The target was an IMPACT family protein from Gammaproteobacteria.

Target sequence: MEEYSVPAQPCSAELEIKRSRFIAYLQPASDRSQALAALQTVREQHPQARHVCWAYIAGSPTTTVRSMSDDGEPSGTAGRPMLAVLEHSGLGEVIVAVVRYFGGIKLGMGGLQRAYSDAVSLVLADCTVQTRLQLAAAVIRCGFAHEAQVRHLVEQLGGVVEGAQYAAGVTLPVLVPAAEKTVFTRDLASISSGAAICDWQR

Starting minibinder sequence: MIVRLEEDPDGNAEPEIRTRNGRPVKTIRAPRGSRRGVAARLAAARRQARGRLTERQIEFLRRLIRRAPDYFA

All structures and outcomes here were computed predictions, with nothing measured in the lab.

## Trial 1: Asn12Asp/Asp70Glu

The predicted binding call for Asn12Asp/Asp70Glu was no change. Binder position 12, in a loop, had no lasting contact with the target as either residue. In helix 2, Asp70 lay against target Arg114 and hydrogen-bonded to it through its own backbone, and the longer glutamate did the same. Binder Leu5 lost its packing against target Ile17 at no evident cost. The starting design remained the template.

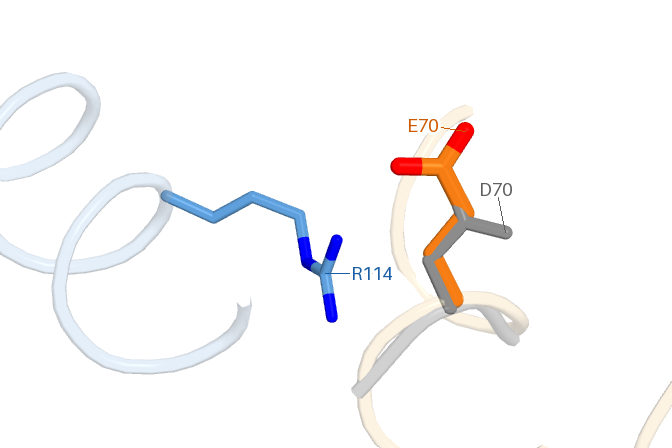
Asp70Glu beside target Arg114, with the old side chain in gray, the new one in orange and the target in blue. These views use one predicted model apiece and draw its polar contacts as dashes; only those that persist from model to model count as bonds in the text.

## Trial 2: Arg56Ala

For Arg56Ala, modelled binding to the target was steady. Arg56, in helix 2, had hydrogen-bonded to the backbone of target Leu124 and Cys127 while resting on Ala125. Alanine kept only the Ala125 contact, which suggested that those hydrogen bonds added little. The change was not kept.

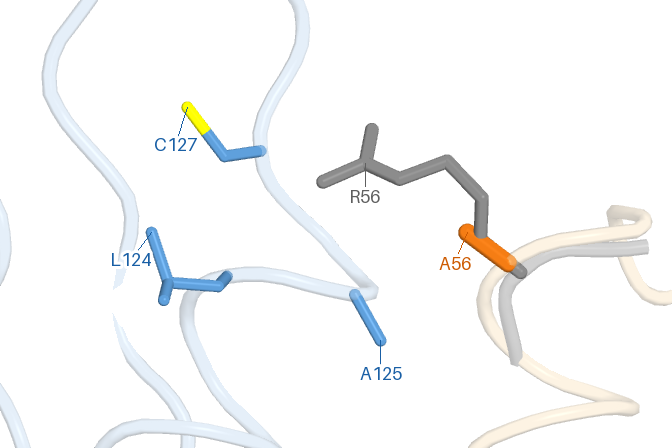
Arg56Ala with target Leu124, Ala125 and Cys127.

## Trial 3: Ala45Leu/Arg62Glu

With Ala45Leu/Arg62Glu, the binder was predicted to bind more strongly than the template. Neither position 45 in helix 1 nor position 62 in helix 2 consistently touched the target before or after, so contacts did not explain the gain. Leucine may have filled space within the binder, or glutamate may have eased repulsion in an arginine-rich helix, but their effects were not separated. This variant became the template.

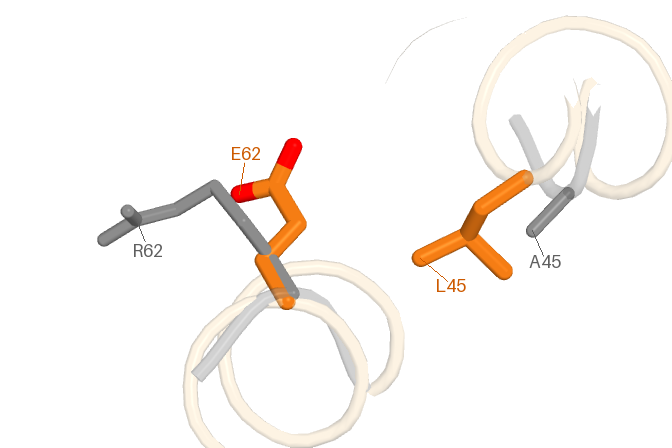
Ala45Leu/Arg62Glu, with no target residue near enough to draw.

## Trial 4: Ala40Arg

For the Ala40Arg variant, computed affinity held steady. This helix 1 position made no stable target contact as alanine or as arginine, and it apparently had room for a long, charged side chain. The template kept Ala40.

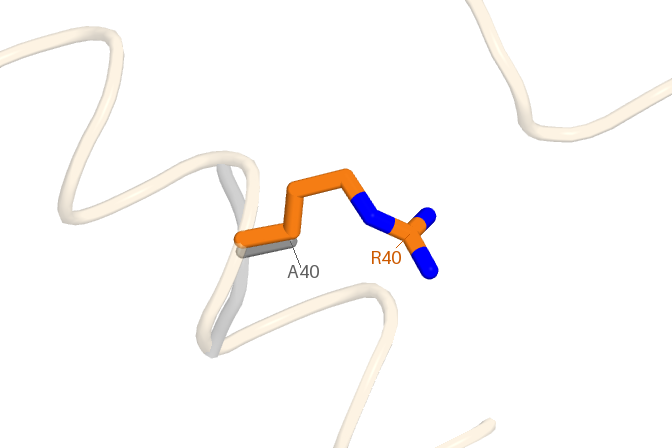
Ala40Arg, with no target residue in range.

## Trial 5: Gln57Leu

Given Gln57Leu, binding was expected to be unaltered. Gln57, in helix 2, had rested against target Ala125 and hydrogen-bonded to Asp126. Leucine, whose side chain cannot form that bond, only grazed target Leu122, Ala125 and Asp126, and binder Met1 lost its contact with Leu122. The glutamine's interactions therefore seemed dispensable. The template stayed as it was.

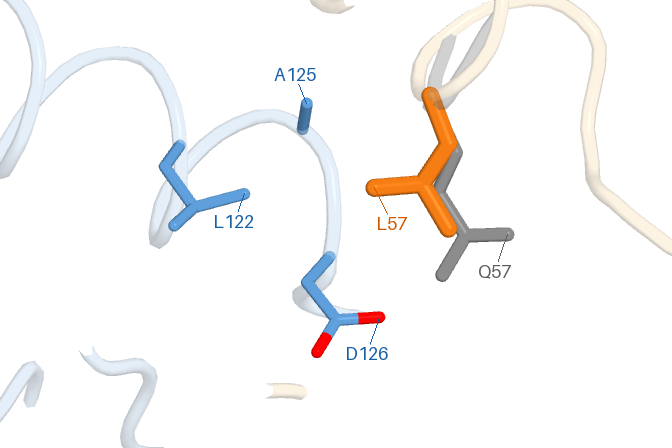
Gln57Leu with target Leu122, Ala125 and Asp126.

## Trial 6: Val3Asn

As a result of Val3Asn, a great deal of predicted affinity was lost. Val3 sat in strand 1, pairing its backbone with that of target Glu14 and Glu16 while its side chain nestled against Leu15 and Leu122. The variant could not be placed reliably on the target, so its contacts were unknown. Valine suits both a strand and a nonpolar surface, and the polar asparagine probably served neither well. The template kept Val3.

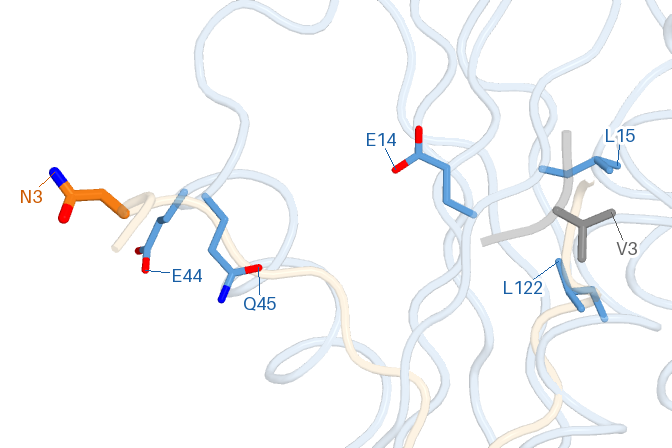
Val3Asn laid onto the template's pose, with target Glu14, Leu15, Glu44, Gln45 and Leu122.

## Trial 7: Leu5Lys/Tyr71Gln

The computed binding call for Leu5Lys/Tyr71Gln was a large loss. Leu5, in strand 1, had paired with the backbone of target Glu16 and leaned on Ile17. Tyr71, in helix 2, had covered target Ile17, Arg114 and Ala115. It had also hydrogen-bonded to Asp118, to the backbone of Arg114 and Ala115, and through its own backbone to Lys18.

No dependable arrangement emerged for the variant. Both changes put flexible polar groups where nonpolar surface had met target Ile17, a plausible cause, though neither could be blamed alone. Both were dropped.

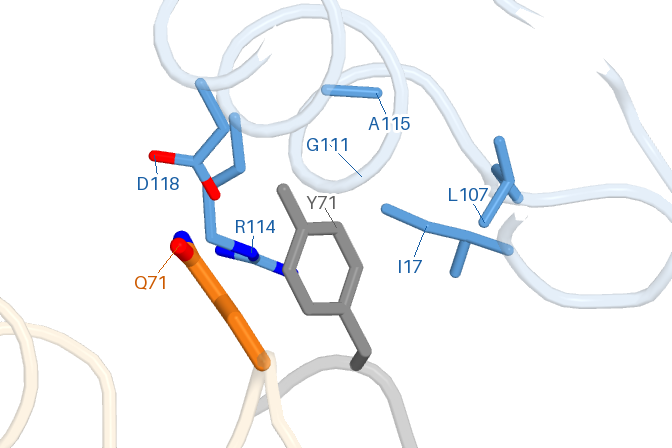
Tyr71Gln laid onto the template's pose, with target Ile17, Leu107, Gly111, Arg114, Ala115 and Asp118.

## Trial 8: Met1Val/Ile2Arg

For Met1Val/Ile2Arg, predicted binding was lower. At the binder's N-terminus, valine kept methionine's backbone hydrogen bonds to target Glu14 and Asp126, but lay against Asp126 instead of Leu122. In strand 1, Arg2 touched target Glu14 as isoleucine had and added salt bridges to Glu14 and Glu16, while coming close to the target's like-charged Arg21. Lost nonpolar packing, repulsion or a weaker strand preference may have outweighed the new salt bridges. Neither change was carried forward.

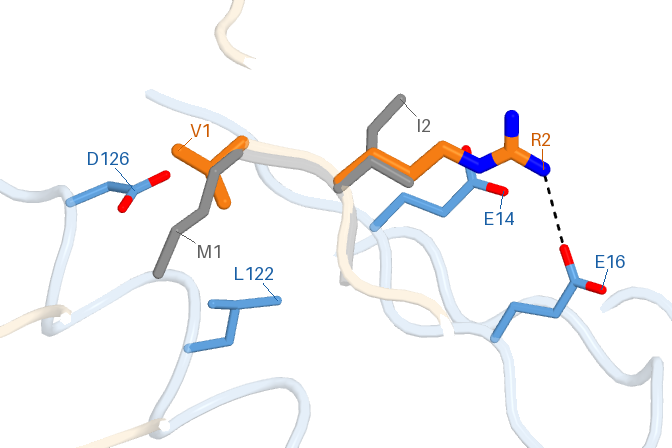
Met1Val/Ile2Arg with target Glu14, Glu16, Leu122 and Asp126.

## Trial 9: Phe72Leu

With Phe72Leu, the binder was modelled as binding about as strongly as the template. Phe72, at the end of helix 2, had lain against target Lys18, which the smaller leucine only brushed. Close packing on that lysine appeared to be optional. The template was unchanged.

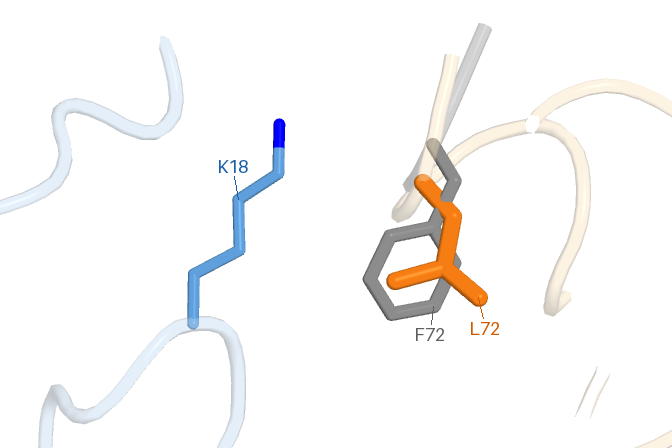
Phe72Leu beside target Lys18.

## Trial 10: Arg4Tyr/Leu64Tyr

For the Arg4Tyr/Leu64Tyr variant, predicted affinity declined sharply. Arg4, in strand 1, had packed against target Glu16 and formed a salt bridge with it, while Leu64, in helix 2, had lightly touched target Leu15 and Asp118. The variant's placement was too uncertain to assign contacts. Tyrosine at position 4 could not supply the charge, and a bulky ring at 64 may have crowded the interface, but either or both could have been responsible. The pair was set aside.

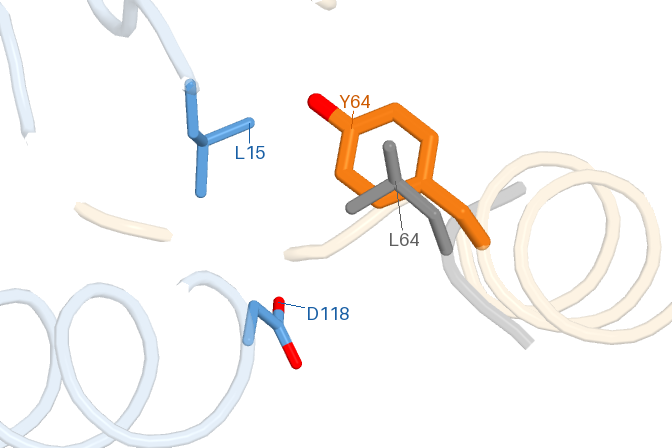
Leu64Tyr with target Leu15 and Asp118.

## Trial 11: Gln57Asp

Given Gln57Asp, expected binding was about the same. Aspartate gave up this helix 2 position's packing on target Ala125 and its hydrogen bond to Asp126, and put a negative charge near the latter. Elsewhere, binder Arg56 gained a hydrogen bond to the backbone of target Ala125, and binder Tyr71 reached target Leu107. These may have compensated, although the similar result with leucine suggested that position 57 was simply tolerant. Gln57 stayed in the template.

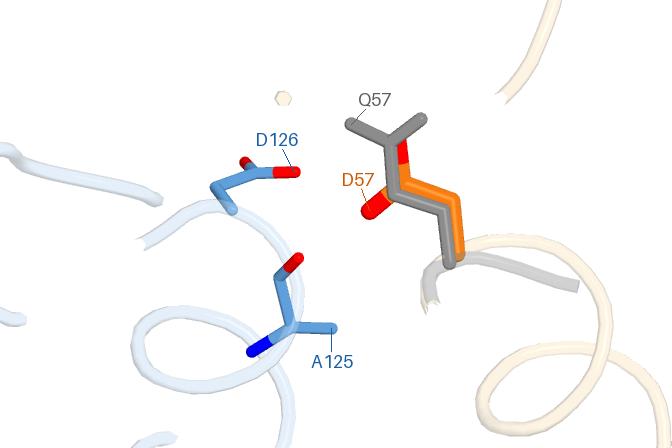
Gln57Asp with target Ala125 and Asp126.

## Trial 12: Arg67Pro

As a result of Arg67Pro, modelled affinity fell. Arg67, in helix 2, had formed a salt bridge with target Asp118. Proline made no lasting target contact, and binder Asp70 also lost its backbone hydrogen bond to target Arg114. Proline lacks the amide hydrogen that a helix relies on, so local distortion may have mattered as much as the missing charge. The change was discarded.

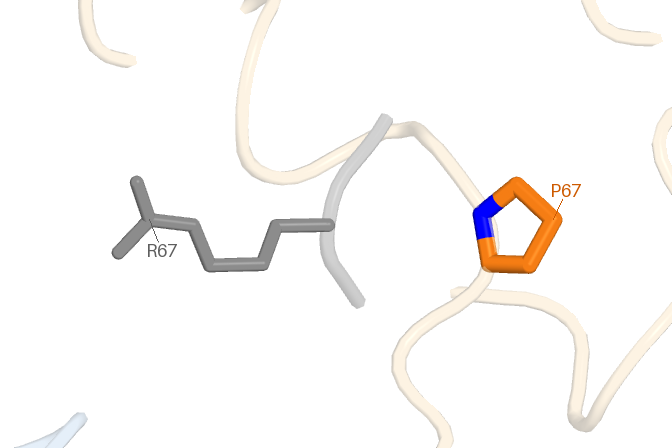
Arg67Pro, with the old binder laid onto the new pose and no target residue close enough to draw.

## Trial 13: Arg23Lys/Phe72Tyr

The predicted binding call for Arg23Lys/Phe72Tyr was no change. Arg23, in strand 3, had only skimmed target Ser12 and Ala13, and lysine made no persistent contact. At the end of helix 2, tyrosine rested on target Lys18 as phenylalanine had. Both changes preserved the side chain's general character, consistent with the outcome. Neither was adopted.

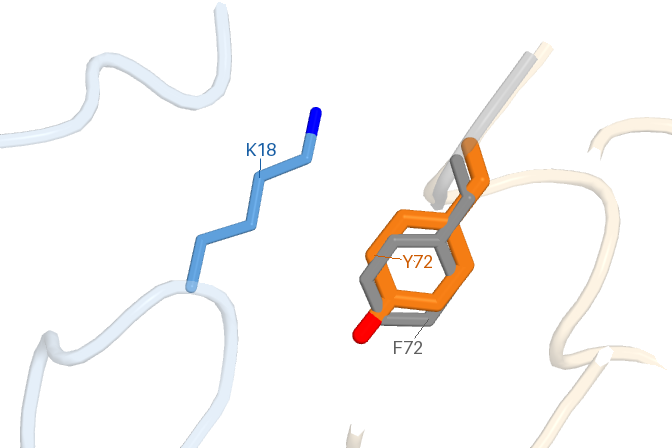
Phe72Tyr beside target Lys18.

## Trial 14: Arg20Glu

For Arg20Glu, computed binding to the target was higher. Position 20, in strand 2, had no stable target contact with either charge, so the interface offered no direct explanation. Reversing a charge may have relieved repulsion within this very basic binder, although the neutral outcome of Ala40Arg argued against a simple rule about net charge. Glu20 joined Leu45 and Glu62 in the template.

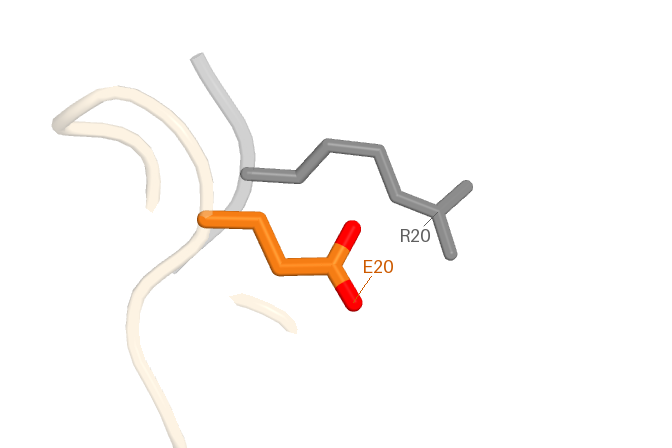
Arg20Glu, with no target residue near enough to show.

## Trial 15: Lys26Val

With Lys26Val, the binder was predicted to bind more strongly than the template. Neither residue at this strand 3 position steadily engaged the target, but binder Arg23, on the same strand, gained a hydrogen bond to the backbone of target Ser12. Valine's branched side chain favors strands, so it may have helped indirectly by steadying this one. Val26 was carried into the template.

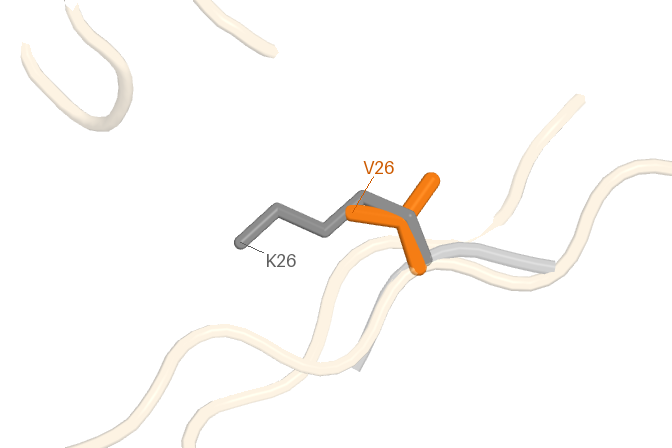
Lys26Val, with no target residue within drawing range.

## Trial 16: Phe72Val

For the Phe72Val variant, modelled affinity held steady. Valine made only glancing contact with target Lys18, where phenylalanine had packed. The backbone hydrogen bond to that lysine passed from binder Tyr71 to Ala73, suggesting that the end of helix 2 could adjust at little cost. The template kept Phe72.

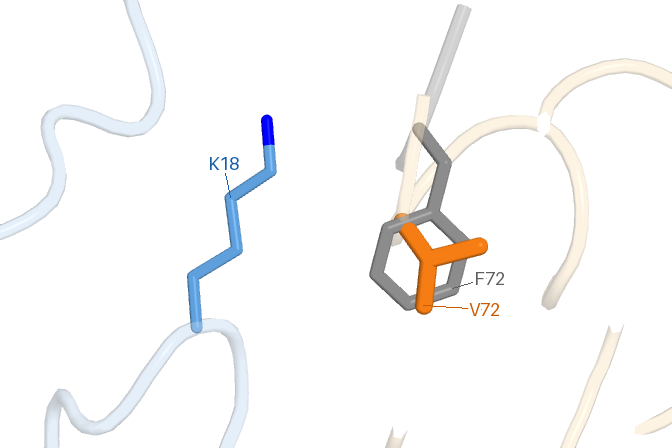
Phe72Val beside target Lys18.

## Trial 17: Ser34Ala/Glu62Gln

Given Ser34Ala/Glu62Gln, binding was expected to be unaltered. Binder position 34, in a loop, and position 62, in helix 2, lacked consistent target contacts before and after. Unless the changes offset each other, the earlier gain from Ala45Leu/Arg62Glu did not seem to require a negative charge at 62. The template retained Ser34 and Glu62.

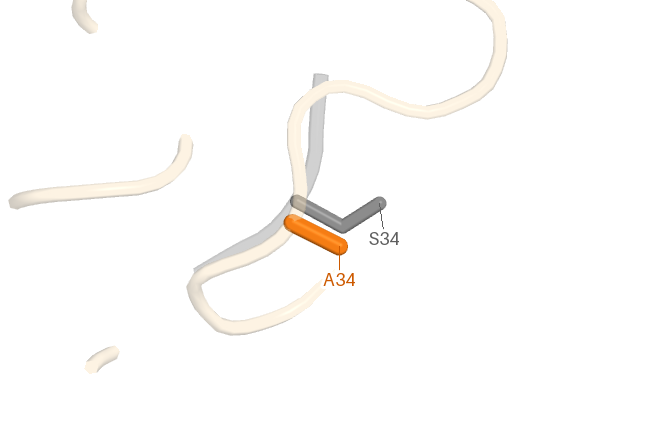
Ser34Ala, with no target residue close enough to appear.

## Trial 18: Arg56Met

As a result of Arg56Met, predicted affinity was neither gained nor lost. Methionine kept this helix 2 position against target Ala125 but gave up the hydrogen bonds to the backbone of Leu124 and Cys127. As with alanine, those bonds appeared expendable. The template was left unchanged.

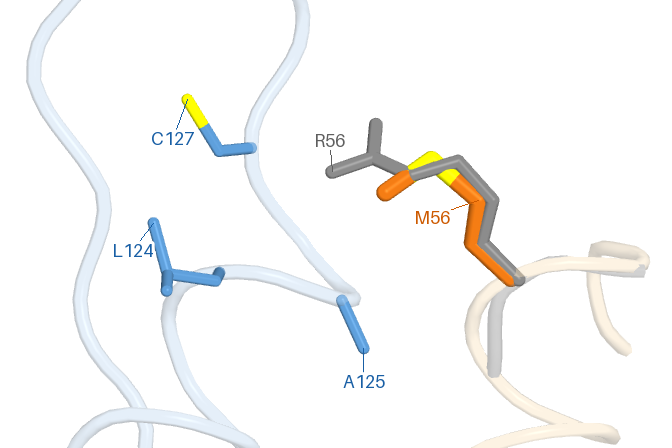
Arg56Met with target Leu124, Ala125 and Cys127.

## The best design

The best design was the template from trial 15, carrying Arg20Glu/Lys26Val/Ala45Leu/Arg62Glu. Its predicted binding was far better than that of the start, and its interface was modelled with confidence.

Final sequence: MIVRLEEDPDGNAEPEIRTENGRPVVTIRAPRGSRRGVAARLAALRRQARGRLTERQIEFLERLIRRAPDYFA

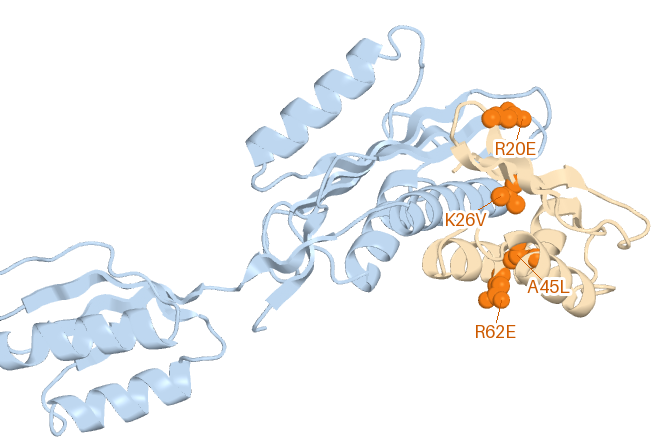
The whole final complex, with the target in pale blue, the binder in pale orange and side chains that differ from the start as orange spheres.

## What the predictions favored

The predictions favored a binder strand paired with the target's backbone at Glu14 and Glu16, alongside a helix covering the target's helix from Gly111 to Asp126. The clearest preference was for a nonpolar, strand-forming residue at binder position 3, where valine met target Leu15 and Leu122. Nonpolar Leu5 and aromatic Tyr71 around target Ile17 also looked worth keeping, as did Met1/Ile2 and the combination of positive Arg4 with aliphatic Leu64, though all were tested only in pairs. Binder Phe60 lay across target Asp118, Ser121 and Leu122 but was never varied.

At binder position 67, a helix-compatible residue seemed the safer lesson than a salt bridge, since Arg67 in the final design sat near target Arg114 and no longer paired with Asp118. Binder positions 56, 57 and 72 tolerated every replacement tried. All the gains came from positions without steady target contacts, and each improved variant removed a positive charge, possibly benefiting the binder's own fold.

The predictions argued against polar replacements on the target's Leu15, Ile17 and Leu122 surface, proline within the contacting helix, and tyrosines at binder positions 4 and 64 together. Extra salt bridges from strand 1 were no guarantee of better predicted binding.